Side-chain requirements for a nanobody against a bacterial DUF4258 protein

The nanobody covers a surface of the DUF4258 domain-containing protein made of strands bearing hydrophobic side chains, a helical stretch rich in arginine, and neighbouring loops. The structures and binding outcomes described here are all predictions, with no experimental measurements behind them.

Target sequence: MIIIKSKNNIPIRLTKERWCHIISRHPELIDQKERILETIAEPEIIQEGDFGELIAIKFYKETPLTSKYLVVIYKEIESFDGFVITAYYTNKPSERRKIIWKQ

Starting nanobody: ELQLVESGGGLVQAGGSLTVSCAASGFTLDTIASGWSRQAPGKERELVAYIYFDGYTSYEDTVKGRFTISRDNAKNTLYLQMNSLKPEDTAMYYCARIDDDNPGETYWGQGTQVTVSG

Predicted starting complex, target first:
């Protein structure tokens, strides 16, 4: 299990189970774990999801795909706990969601 | 194809109870997060309750203690048990799930109407 601090200084857990889920759904992320952690810690944008989750987004010039925005979905529980839900690459991050932090 | 089909809505007296359900197909409900939102006429859609892959639940303040979200993984079905219903709970209730595939969108069902007469 890996822990990384979010922009709100909340420890976010990347569990083995969630990592396995991510690579099962998105096998191209097998070597992208460090970028997932970096995107949580140093996002360019954080959006609010429809379920109160947080959506951290960061651009990467070179990726395993043609898509260049890494999106990491995570949840903060209270002021001292959180967990990663999933991650994926896209070329079209959502434009409808509320931006709650921007670099 | 991904589908979320809500059912169980109807007319109920204030103080009464109702359970709405959401059958999912094309994906499983226990891998990400799923939940219920509602929309009254002329109002914005608001989150009611949600449940995460690990069983973590959260509720909007005005329904906390009255509503219970649950998931039956064997039936791939999401439930919302609504107790002590009030006229202000009248709304179209929508099932929703975080899209895990692409591009991080939310999948919504068609909704089921709940009407609470007072």
């Amino acid at each position: 299990m890996i822990i990384i601090k979010s922009k709100n200084n909340i420890p976010i857990r990347l569990t083995k189970e969630r990592w396995c889920h991510i690579i099962s759904r998105h096998p191209e992320l097998i070597d992208q774990k460090e970028r997932i952690l970096e995107t949580i810690a140093e996002p360019e944008i954080i959006q609010e999801g429809d379920f109160g989750e947080l959506i951290a987004i960061k651009f990467y010039k070179e990726t395993p795909l043609t898509s260049k925005y890494l999106v990491v979905i995570y949840k903060e529980i209270e002021s001292f706990d959180g967990f990663v839900i999933t991650a994926y690459y896209t070329n079209k991050p959502s434009e409808r969601r509320k931006i709650i932090w921007k670099q | 194809e991904l589908q979320l089909v809500e059912s169980g809505g109807g007319l109920v007296q204030a103080g009464g109870s109702l359970t709405v359900s959401c059958a999912a197909s094309g994906f499983t409900l226990d891998t990400i997060a799923s939940g219920w939102s509602r929309q009254a006429p002329g109002k914005e859609r608001e989150l009611v309750a949600y449940i995460y892959f690990d069983g973590y639940t959260s509720y909007e303040d005005t329904v906390k203690g009255r509503f219970t979200i649950s998931r039956d993984n064997a039936k791939n079905t999401l439930y919302l048990q609504m107790n002590s219903l009030k006229p202000e709970d009248t709304a179209m209730y929508y099932c929703a799930r975080i899209d895990d595939d692409n591009p991080g969108e939310t999948y919504w069902g068609q909704g089921t109407q709940v009407t609470v007469s007072g």

Numbering is sequential along each chain and follows no antibody scheme. Each variant is made from, and compared with, the current lead, initially the starting nanobody.

1. Alanine 96 to tyrosine and glycine 104 to phenylalanine alter CDR3, where the alanine touches target Phe51 and the glycine backbone hydrogen-bonds to target Arg97. The predicted result for binding is a large loss. The variant cannot be placed confidently on the target; perhaps one or both rings lack room.

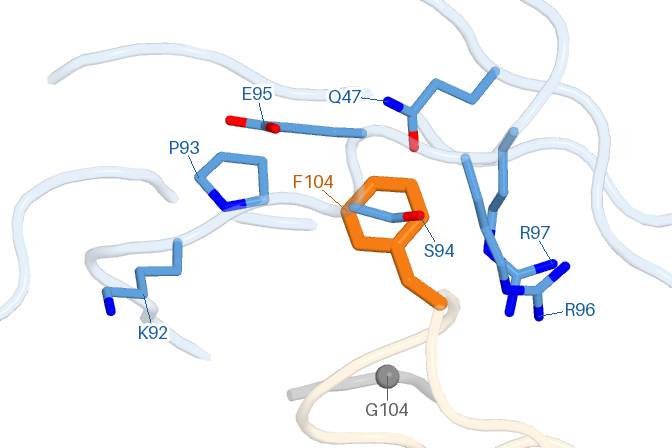
Glycine 104 to phenylalanine, laid onto the earlier pose near target Arg96 and Arg97, with the old residue gray, the new orange and the target blue. The close-ups each come from a single predicted structure, whose polar contacts are dashed; the text follows the consensus of the predictions, so the two can differ.

2. Glycine 35 to isoleucine in CDR1 and arginine 97 to aspartate in CDR3 replace residues that only graze target Phe51. Together they render the binder far less potent in prediction. No reliable complex emerges, and either added bulk or reversed charge could be responsible.

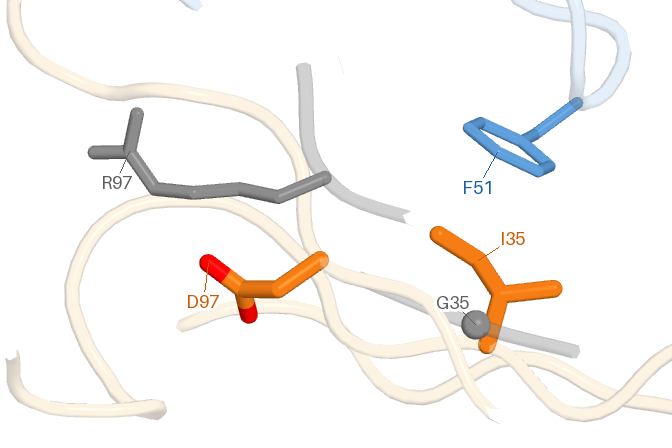
Glycine 35 to isoleucine and arginine 97 to aspartate, with target Phe51.

3. Phenylalanine 53 to tyrosine modifies a CDR2 ring resting against target Arg18, Phe83 and Ile85. This is a change computed to reduce affinity. Tyrosine loses Ile85, and binder Pro103 loses its backbone hydrogen bond to target Tyr88. The hydroxyl probably unseats the ring from its hydrophobic site.

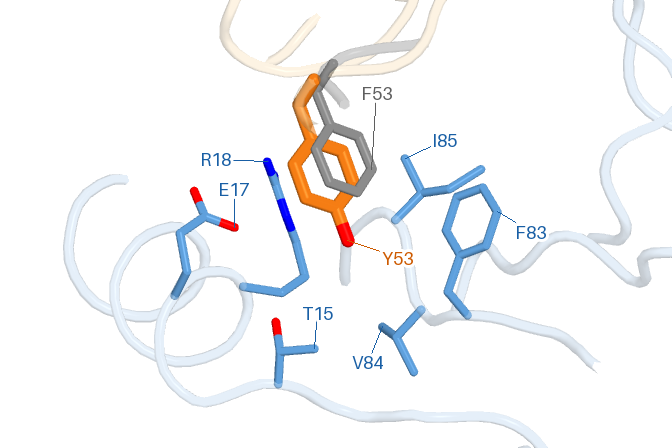
Phenylalanine 53 to tyrosine, with target Arg18, Phe83 and Ile85.

4. Glutamate 105 to aspartate shortens a CDR3 side chain salt-bridged to target Arg96. The substitution appears inconsequential for predicted binding. Aspartate pairs with target Arg96 and Arg97 but approaches target Asp50, so attraction and repulsion may cancel.

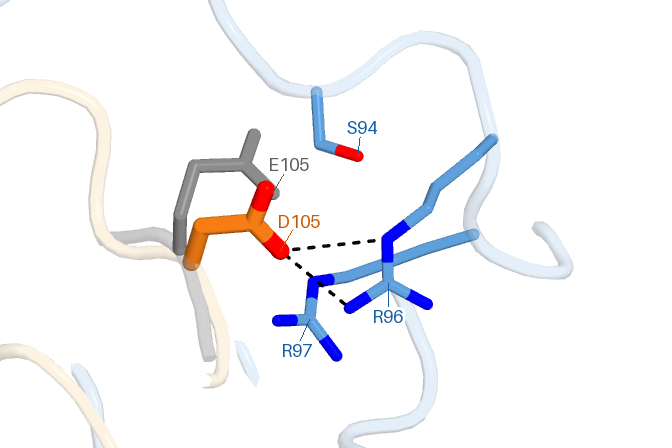
Glutamate 105 to aspartate, with target Arg96 and Arg97.

5. Aspartate 54 to asparagine neutralizes a CDR2 residue lacking any persistent target contact. The substitution boosts predicted affinity and enters the current lead. Asparagine lies against target Phe83, which plausibly prefers an uncharged neighbour. The gain comes although binder Pro103 loses its hydrogen bond and binder Glu105 its salt bridge.

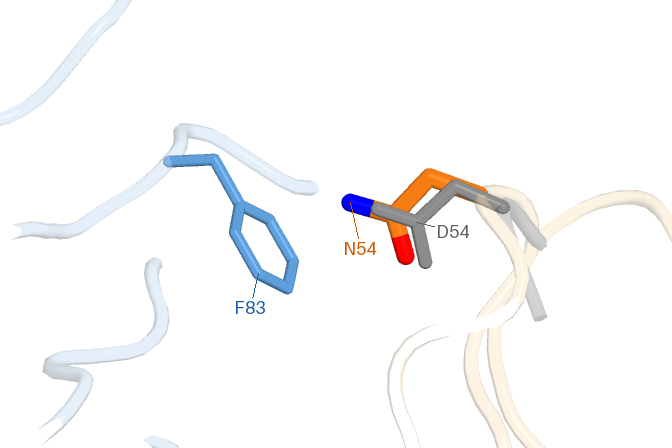
Aspartate 54 to asparagine, with target Phe83.

6. Arginine 97 to lysine exchanges basic residues at the fringe of target Phe51. Modelled binding shows approximate parity with the current lead, so arginine stays. Lysine's contact is equally faint and its charge the same, which may explain the tie.

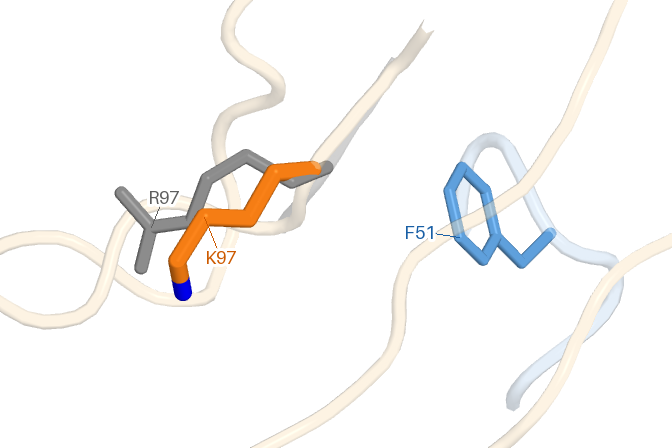
Arginine 97 to lysine, with target Phe51.

7. Asparagine 54 to phenylalanine accompanies aspartate 100 to glutamate. The asparagine touches target Phe83, while the CDR3 aspartate hydrogen-bonds to target His21 and Thr86 and pairs with target Arg25. The substitutions lower the binder's predicted potency. Both new residues keep these partners, except that glutamate loses Thr86, and binder Tyr56 leaves target Phe83. The longer acid may fit poorly, or the new ring may displace its neighbour.

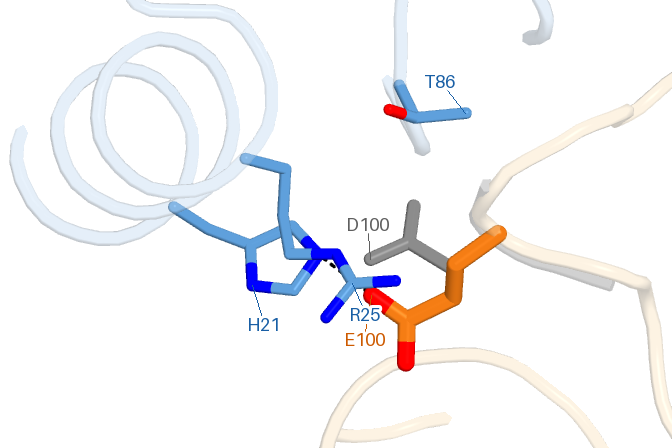
Aspartate 100 to glutamate, with target His21, Arg25 and Thr86.

8. Isoleucine 32 to leucine alters a CDR1 contact with target Ile85 and Thr86, while tyrosine 50 to arginine replaces a CDR2 residue hydrogen-bonded to target Lys75 and the Phe51 backbone. The combination is computed to be affinity-enhancing, and both are carried forward. Leucine additionally reaches target His21. Arginine keeps the Phe51 bond but brings a like charge near Lys75. Improved packing may outweigh that repulsion, although neither substitution is tested alone.

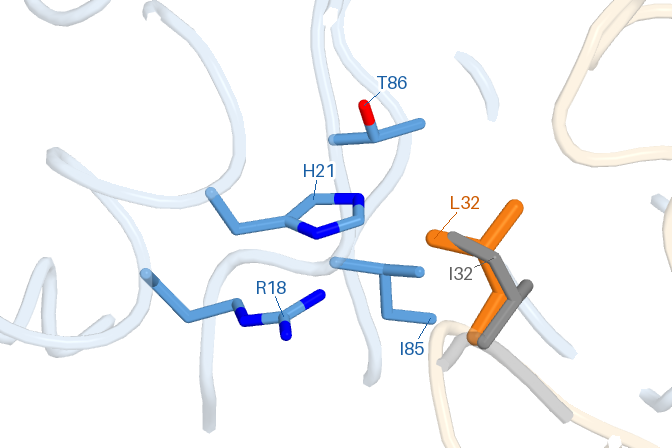
Isoleucine 32 to leucine, with target His21, Ile85 and Thr86.

9. Threonine 31 to aspartate changes a CDR1 residue touching target Arg18 and His21, and tyrosine 56 to leucine changes a CDR2 residue lying on target Ile77 and Phe83. On balance, predicted binding hardly moves, and neither is kept. Those contacts persist. Asp31 gains a salt bridge to target Arg25 as binder Asp101 loses one, suggesting a mere exchange of partners.

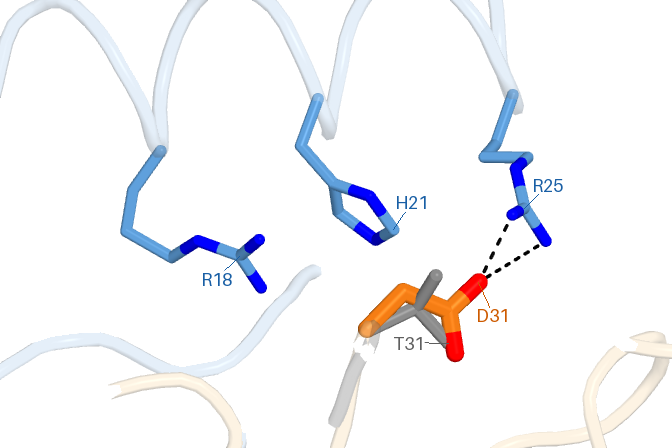
Threonine 31 to aspartate, with target Arg18, His21 and Arg25.

10. Tyrosine 52 to leucine and phenylalanine 53 to tyrosine alter adjacent CDR2 rings covering target Phe83 and Ile85. The first also touches target Lys75 and hydrogen-bonds to the target's Phe51 backbone. The pair compromises predicted affinity. Leucine loses that bond and Lys75, Tyr53 leaves Ile85 while reaching target Glu17 and Val84, and the binder shifts, shedding CDR1 contacts. The original rings probably help set its orientation.

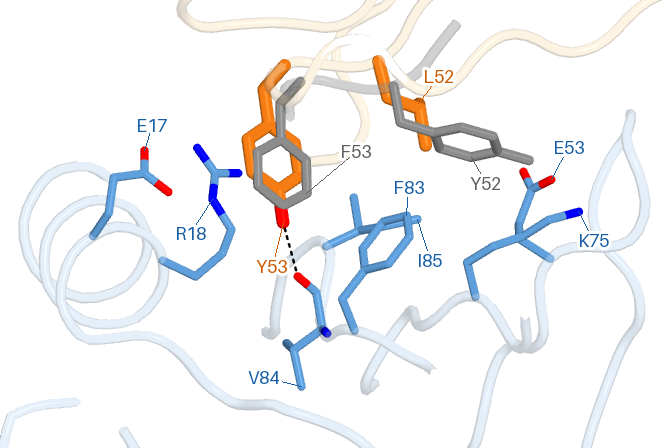
Tyrosine 52 to leucine and phenylalanine 53 to tyrosine, with target Lys75, Phe83 and Ile85.

11. Glutamate 105 to tyrosine replaces a residue that now only brushes target Arg97. The computed result for binding is near parity, and the current lead stands. Tyrosine finds no lasting partner. The binder moves, losing CDR1 contacts while its Arg50 and Tyr52 engage target Glu53, possibly in compensation.

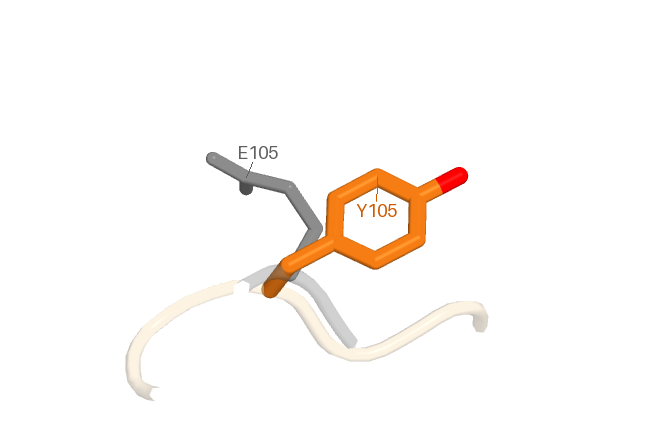
Glutamate 105 to tyrosine, with the old binder laid onto the new pose and no target residue near enough to draw.

12. Tyrosine 56 to phenylalanine removes a hydroxyl near target Ile77 and Phe83, and proline 103 to tyrosine replaces a CDR3 contact with target Thr86 and Tyr88. These leave the binder less potent in the model. Phe56 keeps both partners, whereas Tyr103 engages target Tyr88 and Thr90 but not Thr86. Losing proline's rigidity may matter, but the effects are not separated.

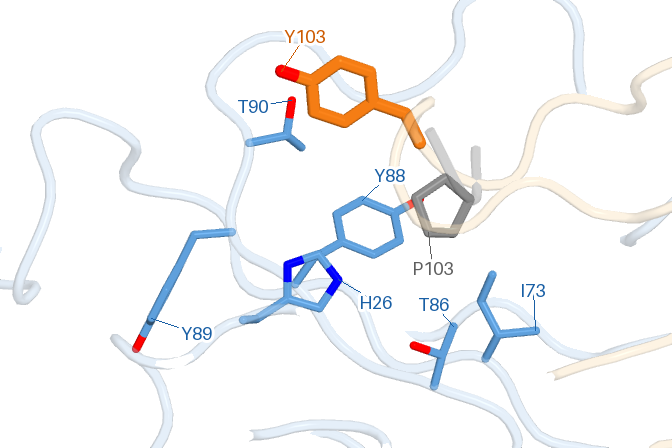
Proline 103 to tyrosine, with target Thr86, Tyr88 and Thr90.

13. Phenylalanine 53 to leucine removes the ring against target Arg18, Phe83 and Ile85, while arginine 97 to tyrosine changes a marginal contact with target Phe51. The variant is predicted to be strongly affinity-reducing. Leucine no longer reaches Phe83, a plausible cause, although Tyr97, still peripheral, might also disturb CDR3.

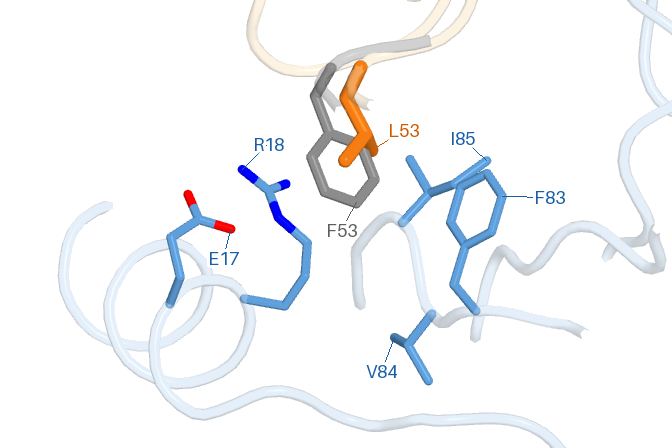
Phenylalanine 53 to leucine, with target Arg18, Phe83 and Ile85.

14. Serine 34 to arginine enlarges a CDR1 residue skimming target Phe51, and proline 103 to alanine trims the contact with target Thr86 and Tyr88. The prediction amounts to a loss for binding. Arginine has no stable target partner, alanine meets target Ile73 and Arg97 instead, and the binder shifts at the expense of CDR1 contacts. Crowding or a looser CDR3 could underlie this.

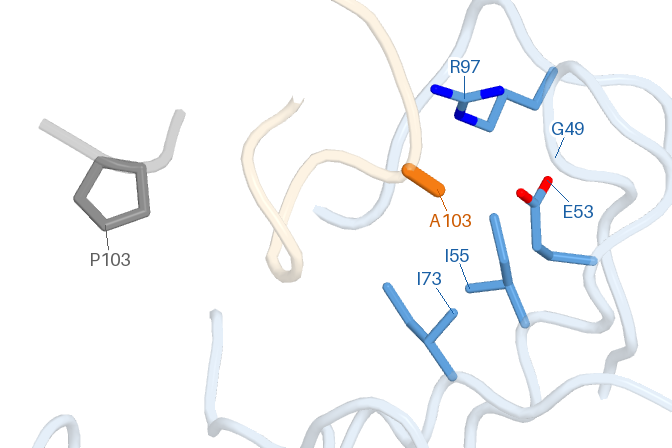
Proline 103 to alanine, with the old binder laid onto the new pose near target Ile73 and Arg97.

15. Serine 34 to threonine, at the edge of target Phe51, accompanies tyrosine 52 to serine, which removes the ring spanning target Phe51, Lys75, Phe83 and Ile85. The substitutions severely compromise predicted affinity. Threonine makes no consistent contact, Ser52 scarcely reaches Phe83, and the binder is displaced. As in variant 10, the missing ring is a likely contributor.

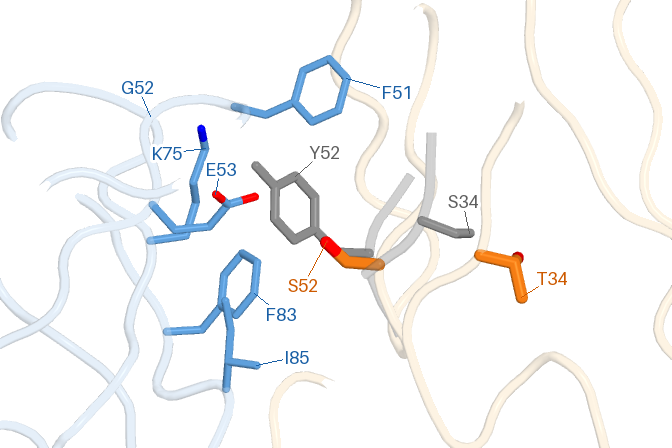
Serine 34 to threonine and tyrosine 52 to serine, with target Phe51, Lys75, Phe83 and Ile85.

16. Serine 58 to glycine affects a CDR2 residue with no regular target partner, and arginine 97 to isoleucine one that grazes target Phe51. The predicted result is a gain in binding over the current lead, and both are retained. Their contacts are unchanged and do not explain the improvement.

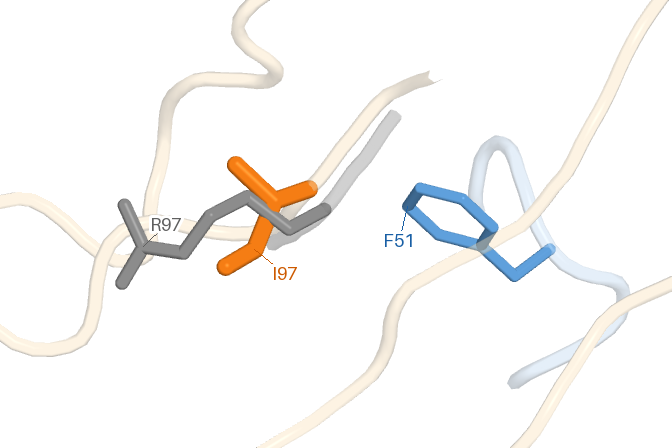
Arginine 97 to isoleucine, with target Phe51.

Variant 16 is the best design overall. It carries Leu32, Arg50, Asn54, Gly58 and Ile97, and is predicted to bind far better than the starting nanobody.

Final sequence: ELQLVESGGGLVQAGGSLTVSCAASGFTLDTLASGWSRQAPGKERELVARIYFNGYTGYEDTVKGRFTISRDNAKNTLYLQMNSLKPEDTAMYYCAIIDDDNPGETYWGQGTQVTVSG

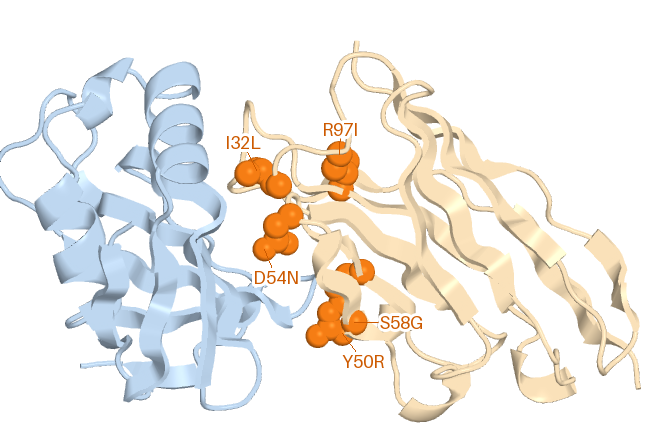
The final complex, with the target pale blue, the binder pale orange and side chains differing from the start as orange spheres.

The predictions favor a binder that covers target Phe83 and Ile85 with the rings of Tyr52 and Phe53, flanked by neutral Asn54 and a hydrophobic side chain at position 56. Binder Leu32, beside target Ile85, and Arg50, bonded to the target's Phe51 backbone, are favored as a pair, as are Gly58 and Ile97. Binder Ala33, Leu47, Ala96 and Ile98 surround target Phe51. In CDR3, acidic Asp100 and Asp101 meet target Arg25, Pro103 and Gly104 lie along target Tyr88, and Thr106 hydrogen-bonds to target Asp50, while position 105 is tolerant.

The predictions disfavor a hydroxyl on binder Phe53 and an aspartate at position 54. Less certainly, because the evidence comes from paired substitutions, they argue against shrinking the rings at 52 and 53, replacing Pro103, or adding bulk at the small binder positions 34, 35, 96 and 104.